Design review of a nanobody against bovine VWA7

The starting design was a 120-residue nanobody set against a patch of helix, loop and strand on von Willebrand factor A domain-containing protein 7 (VWA7) from Bos taurus. All structures and binding changes described here came from computational prediction, and none was measured.

Target sequence: ASSLSFVLDTTGSMGEEINAAKIQARHIVEQRRGTPMEPTQYVLVPFHDPGFGPVFTTSDPDSFWQQLNEMHALGGGDEPEMCLSALELALLHTPPLSDIFVFTDASPKDAFLTNRVESLTQERRCRVTFLVTEDPSRAQGRARREVLSPLRFEPYEAVALASGGEVIFTEDQYIQDVAAIVGDSIADLVTLPL

Starting nanobody: QLQLVESGGGLVQPGGSLRLSCAASGFTFSKYGMAWVRQPHGKGLEYIALIRHSGSTTHYADSVKGRFTISRDNAKNTLYLQMNSLKPEDTAMYYCVVPRSEGNIWEDYKGQGTQVTVSS

The predicted pose of the binder on its target:
Amino acid sequence: ASSLSFVLDTTGSMGEEINAAKIQARHIVEQRRGTPMEPTQYVLVPFHDPGFGPVFTTSDPDSFWQQLNEMHALGGGDEPEMCLSALELALLHTPPLSDIFVFTDASPKDAFLTNRVESLTQERRCRVTFLVTEDPSRAQGRARREVLSPLRFEPYEAVALASGGEVIFTEDQYIQDVAAIVGDSIADLVTLPL
Amino acid sequence: QLQLVESGGGLVQPGGSLRLSCAASGFTFSKYGMAWVRQPHGKGLEYIALIRHSGSTTHYADSVKGRFTISRDNAKNTLYLQMNSLKPEDTAMYYCVVPRSEGNIWEDYKGQGTQVTVSS
């Protein structure tokens, strides 16, 4: 039994990322329909400033589609805040041997959770892939005069590495295509059905 | 204890080249991405190059694209910056940087730096 689990940054800039999550979910569901690899559970955890959650869990892909279609980009424009908190919550609700996809355009403010989340990915045997629509070399903050470290995404790299996943940096115009390609890789999993 | 020791700086004429090294110790080098930053005298820090933990992906500031190359040797725990076609504007103290995750805070840790001076 496995789930398709999404952790979605719903801040005001994330319209394309939410659409990418819908496309990826549809792709995985249709390719796996009627096979032993079909997800038995779907998990969605949104995050934004000032918070994260709630967890949405269903066994019904149509209910999952409905929930995704109702997602709207919310306020907060610059830094998503609680990405690792949302991911921790997703990990607690995701069955072992599942894939978790995280969509965000900003670095975490809750980076102090990194070691906790790393350990949890290993305990739950979940693979975490981050789809980040940002250029890590961008030095200028959008709303402030601060200089941004290119290493600000290293918490995501640490979690991805610990889990056997990866961090993919892309742009808004490509995120839907990238999400589809990532979904195809998972759908091409060579693990035999049992 | 985490240490980063930069070397390879010096005085060079415009158009010249230098190769900076950063010897790292006290942490698992291959786990972390790293960056080079520079600070011209009396000015702020400029992040100039980033390399991911495996060495497979690099990013550069526009000011150095095509002239500088970041690389790493994970077997030797060493980060490099090859600087070609140097300009007087590249004069700065150069630091290597790694994220430090001890305690509750992730923040950039930089070494003591090595001076690069590009001058006739």
């Amino acid at each position: 039994a496995s789930s398709l689990s999404f952790v979605l940054d719903t801040t005001g800039s994330m319209g394309e990322e939410i659409n990418a999550a819908k496309i990826q979910a549809r792709h995985i569901v249709e390719q796996r329909r009627g096979t032993p690899m079909e997800p038995t559970q779907y998990v969605l955890v949104p995050f934004h400033d000032p918070g994260f959650g709630p967890v949405f869990t269903t066994s019904d892909p149509d209910s999952f589609w409905q929930q995704l279609n109702e997602m709207h980009a919310l306020g907060g424009g610059d830094e998503p805040e609680m990405c690792l908190s949302a991911l921790e919550l997703a990990l607690l609700h995701t069955p072992p041997l599942s894939d978790i996809f995280v969509f965000t355009d900003a670095s975490p403010k809750d980076a102090f959770l990194t070691n906790r989340v790393e350990s949890l990915t290993q305990e739950r045997r979940c693979r975490v892939t981050f789809l980040v629509t940002e250029d890590p070399s961008r030095a200028q903050g959008r709303a402030r005069r601060e200089v941004l470290s290119p290493l600000r995404f290293e918490p995501y790299e640490a979690v991805a590495l610990a889990s056997g996943g990866e961090v993919i940096f892309t742009e808004d115009q490509y995120i839907q295509d990238v999400a589809a390609i990532v979904g195809d890789s998972i759908a091409d999993l060579v693990t035999l059905p049992l | 204890q985490l240490q980063l020791v930069e070397s390879g700086g010096g005085l060079v004429q415009p158009g010249g080249s230098l190769r900076l090294s950063c010897a790292a110790s006290g942490f698992t080098f291959s786990k972390y991405g790293m960056a080079w930053v520079r600070q011209p005298h009396g000015k702020g820090l400029e992040y100039i190059a980033l390399i991911r933990h495996s060495g497979s992906t690099t990013h550069y500031a526009d000011s150095v694209k095509g002239r500088f190359t970041i690389s790493r040797d994970n077997a030797k725990n060493t980060l490099y910056l090859q600087m070609n076609s140097l300009k007087p504007e590249d004069t700065a103290m150069y630091y290597c940087v790694v994220p430090r995750s001890e305690g509750n805070i992730w923040e950039d840790y930089k070494g003591q730096g090595t001076q690069v001076t590009v001058s006739s």

Residues are numbered sequentially along each chain, without an antibody numbering scheme. The binder's A35, Y47, L50, V97 and P99 gathered around the target loop from V147 to L151, while its N104 and W106 lay against the neighbouring helices. Binder K31 and R52 formed salt bridges with target E118 and E157, respectively.

1. The first candidate carried D108F, replacing a binder aspartate that hydrogen-bonded to target S149. With this edit made, binding was predicted to be far poorer, and the starting design remained the current lead. The variant could not be placed reliably on the target. Phenylalanine cannot accept the serine's hydrogen bond as a carboxylate does, which may explain the loss.

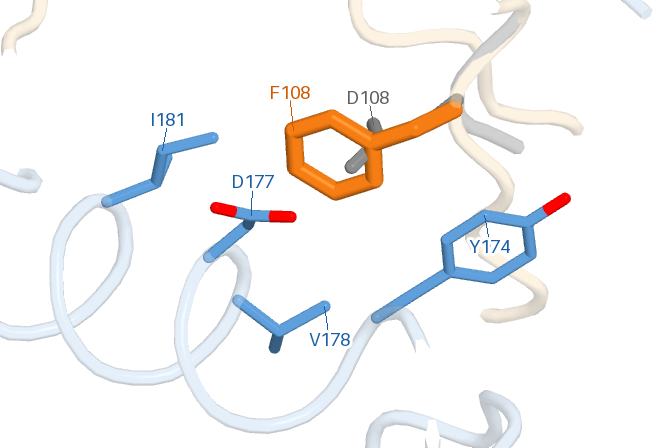
D108F near target Y174, D177, V178 and I181, with the previous binder superposed, the old side chain gray, the new one orange and target residues blue. Each close-up shows one of several predicted models, with close polar atoms joined by dashes; a bond that most other predictions lack is treated as absent in the text.

2. L50M changed a binder leucine that rested against target P136, P150 and L151. This variant's modelled binding was stronger than that of the current lead, and the edit was carried forward. Of those three residues, methionine touched only P150, and the salt bridge from binder K31 to target E118 also disappeared. The contacts did not explain the gain.

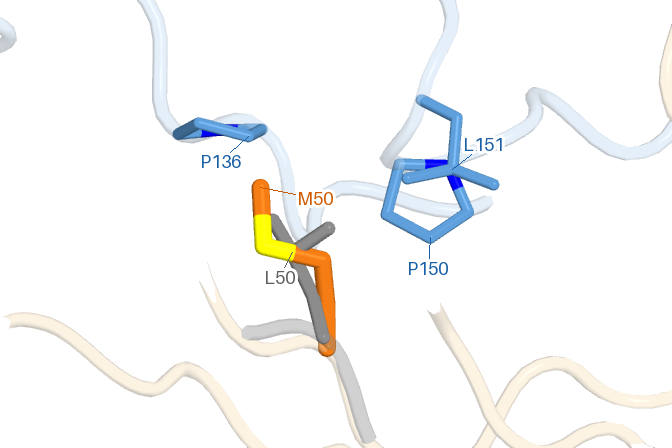
L50M with target P136, P150 and L151.

3. M34V and V98W altered two binder residues that each only grazed target L151. Swapping them in probably left a weaker binder, going by the prediction, and neither was kept. Both new side chains stayed at the margin of L151. Any cost may have arisen in the nanobody's own packing, and it could not be assigned to either edit.

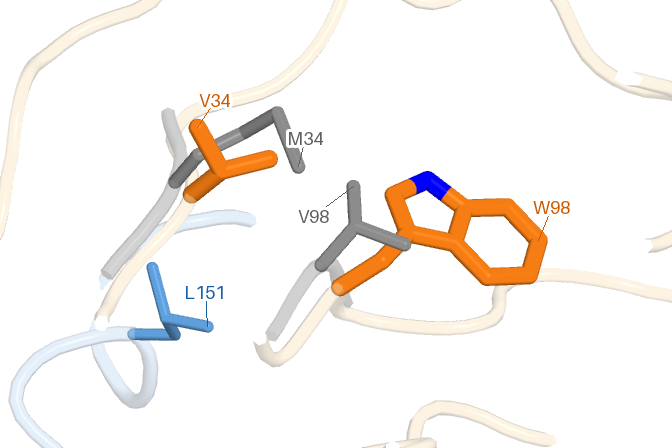
M34V and V98W with target L151.

4. H59M and W106R came together. Binder H59 had touched target P136 and S137, while W106 had nestled among target A111, T114, E154 and P155. Relative to the current lead, the pair greatly weakened the computed association and was dropped. No dependable bound arrangement emerged. Trading a broad aromatic ring for a flexible, charged chain was a plausible cause, although the edits were not separated.

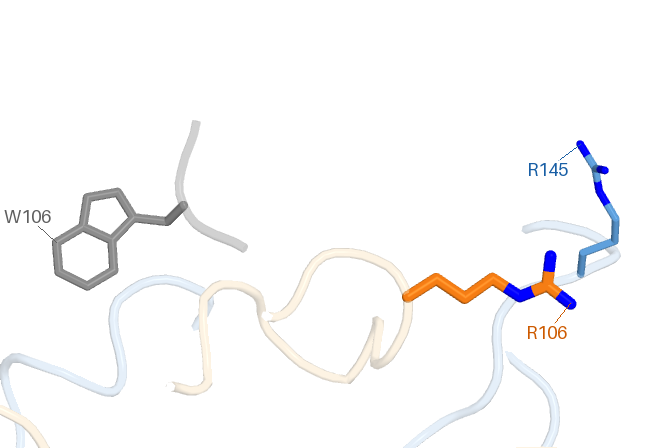
W106R near target R145, with the previous binder superposed.

5. V98M, on its own, replaced the binder valine at the edge of target L151. Once this edit was made, expected binding was much poorer, so valine stayed. The binder's placement became uncertain. So slight an original contact could hardly account for this, and the longer side chain may instead have disturbed the base of the binder loop carrying P99, W106 and D108.

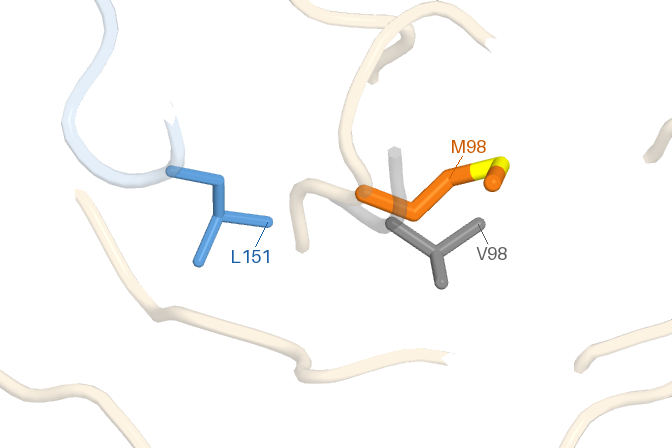
V98M with target L151.

6. P99A removed a binder proline that sat against target L151 and E154. The alanine variant's predicted binding was far weaker than the current lead's, and it was set aside. Its pose was too uncertain for contacts to be read. Proline offers both a nonpolar ring and a restrained backbone, and losing either could have mattered.

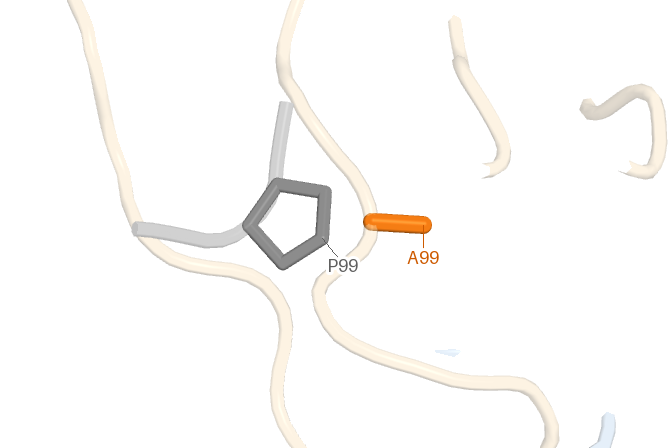
P99A with the previous binder superposed and no target residue close enough to draw.

7. D108N put an amide in place of the binder carboxylate that bonded to target S149. The swap left a much weaker binder in the model, and aspartate was retained. There was no trustworthy pose to inspect. Asparagine is similar in size and can still form hydrogen bonds, so this result, together with D108F, suggested that the negative charge itself mattered.

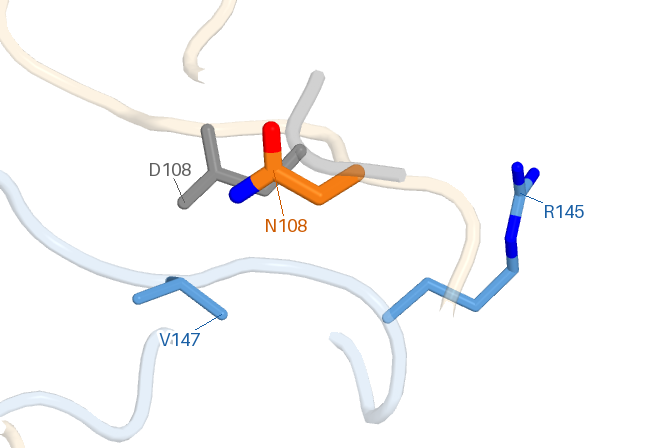
D108N near target R145 and V147, with the previous binder superposed.

8. H53Y and V98T changed binder residues that, in the current lead, just brushed target E157 and L151, respectively. Relative to that design, the pair strengthened the predicted association, and both edits were adopted. Y53 reached target L161, binder M50 gained contact with L151, and T98 remained peripheral. The larger ring meeting a leucine may have helped, but neither edit could be credited alone.

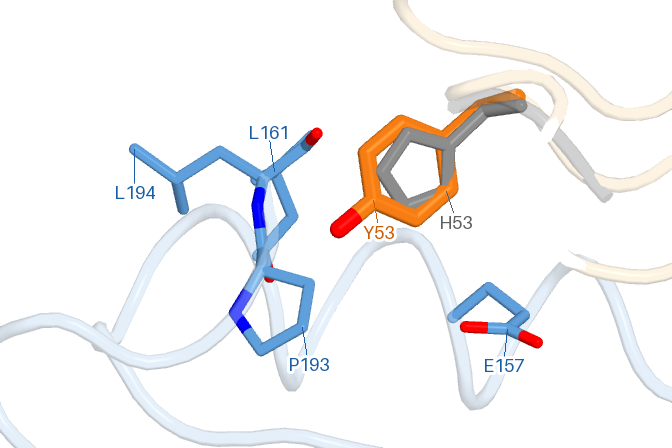
H53Y with target E157, L161, P193 and L194.

9. W106L shrank the binder tryptophan that now spanned target A111, T114, E154, P155 and A158. With leucine there, binding was computed to be far poorer, and the current lead stood. Leucine held on to only A111 and P155, while binder R52 gained packing against target E157. The smaller side chain apparently covered too little of the two helices.

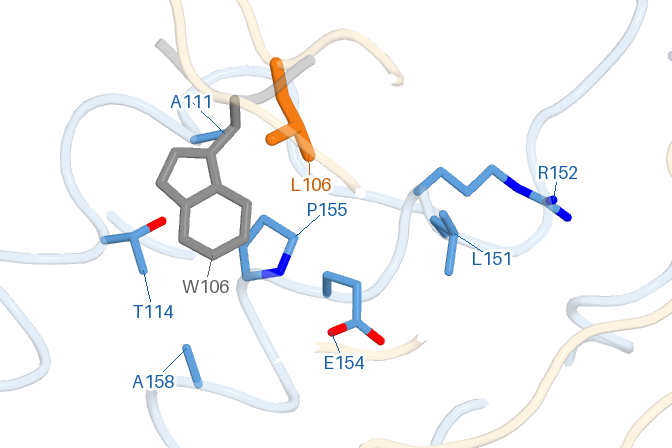
W106L with target residues including A111, T114, E154, P155 and A158.

10. T98V and N104H restored the binder valine on the fringe of target L151 and replaced an asparagine that leaned on target F112. This candidate's modelled binding was much weaker than that of the current lead, and both edits were discarded. It had no well-defined position on the target. Earlier leads had accommodated V98, which cast suspicion on N104H without isolating it.

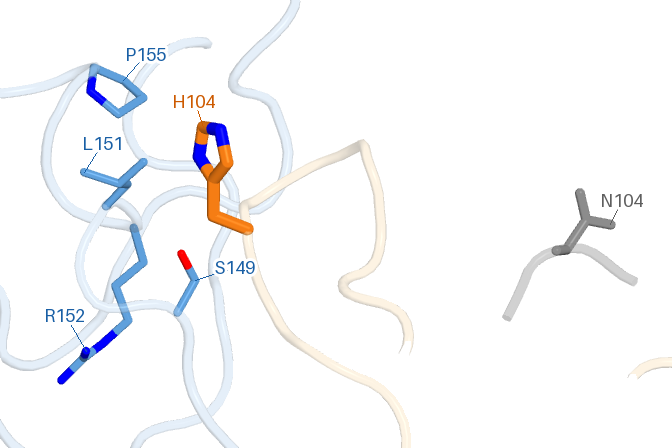
N104H near target S149, L151, R152 and P155, with the previous binder superposed.

11. G33N added a side chain where the binder's backbone hydrogen-bonded to target E154. Introducing it gave a far weaker predicted binder, so glycine was kept. The complex could not be modelled with confidence. The close backbone approach probably left little room for an asparagine.

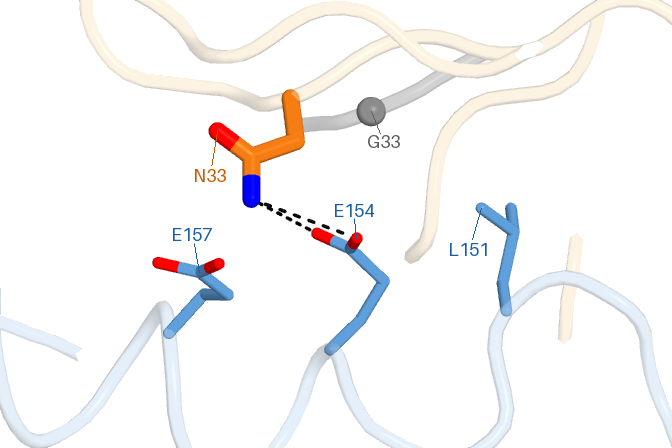
G33N with target L151, E154 and E157.

12. H59F exchanged the binder histidine lying against target P136 and S137. Compared with the current lead, it strengthened the computed association and was carried forward. Phenylalanine kept P136 and traded S137 for target F169. A nonpolar ring likely suited this proline and aromatic surface better than the polar imidazole had.

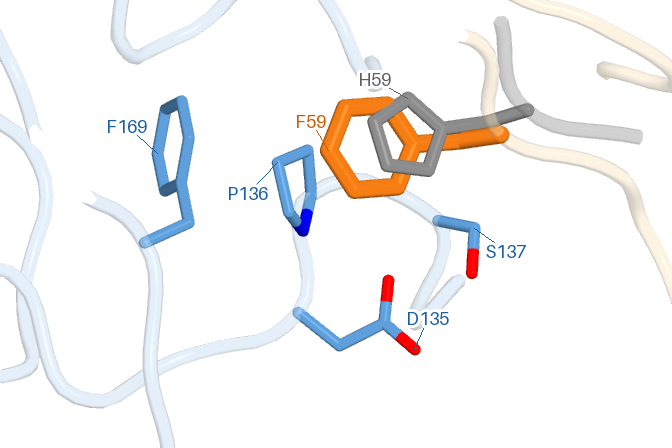
H59F with target D135, P136, S137 and F169.

13. W106E replaced the binder tryptophan, which in the current lead covered its helical patch and also hydrogen-bonded to target T114 and the backbone of A111. With this edit, expected binding was far poorer, and tryptophan stayed. Glutamate made only a hydrogen bond to the target's F112 backbone. Elsewhere, binder K31 and Y53 regained target E118 and L161, and F59 shifted from target F169 to S137. Lost packing and a negative charge near target E154 probably outweighed any gains.

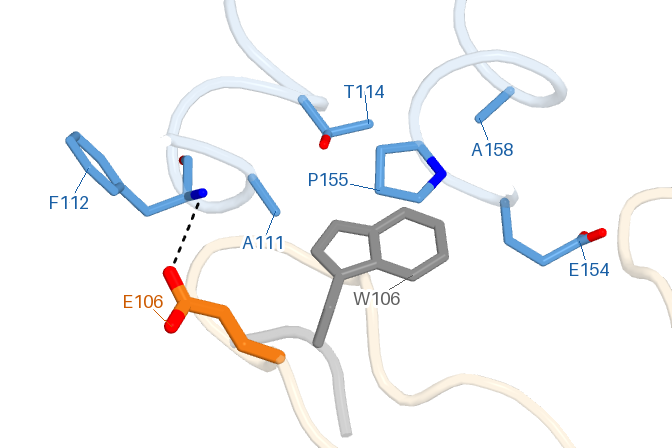
W106E with target A111, F112, T114, E154, P155 and A158.

14. T98F and W106Y changed the binder threonine skirting target L151 and the tryptophan bridging the target helices. The variant's predicted binding was far weaker than the current lead's, and neither edit was kept. No reliable contacts could be assigned. Bulk at position 98 and a smaller ring at 106 were both plausible causes, so tyrosine's own effect remained unknown.

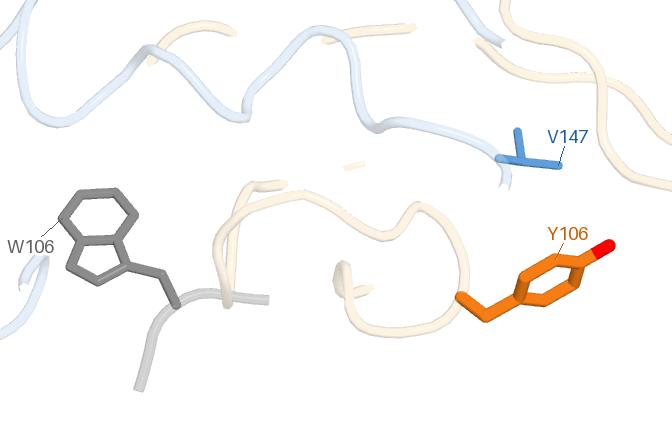
W106Y near target V147, with the previous binder superposed.

The best design was candidate 12, which combined L50M, H53Y, H59F and V98T. Its interface was modelled with confidence, and its predicted binding was far better than that of the starting design.

Final nanobody: QLQLVESGGGLVQPGGSLRLSCAASGFTFSKYGMAWVRQPHGKGLEYIAMIRYSGSTTFYADSVKGRFTISRDNAKNTLYLQMNSLKPEDTAMYYCVTPRSEGNIWEDYKGQGTQVTVSS

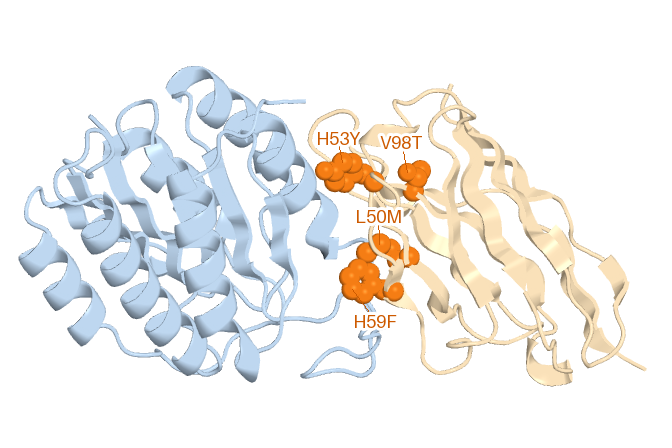
The whole final complex, with the target pale blue, the binder pale orange and side chains that differ from the start as orange spheres.

Overall, the predictions favored a binder that surrounded the target's V147 to L151 loop with largely nonpolar side chains (A35, Y47, M50, V97 and P99) and laid tryptophan 106 across the adjacent helices. They also favored aspartate at 108 for target S149, glycine at 33 for the backbone bond to E154, and phenylalanine at 59 against P136 and F169. Binder R52, paired with target E157, was never varied. Y53 and T98 were supported only as a pair, and Y53 no longer packed against target L161 in the final model. The changes to avoid, on these predictions, were leucine or a charged residue at 106, loss of the charge at 108, alanine at 99, asparagine at 33, and probably larger side chains at 98 and histidine at 104.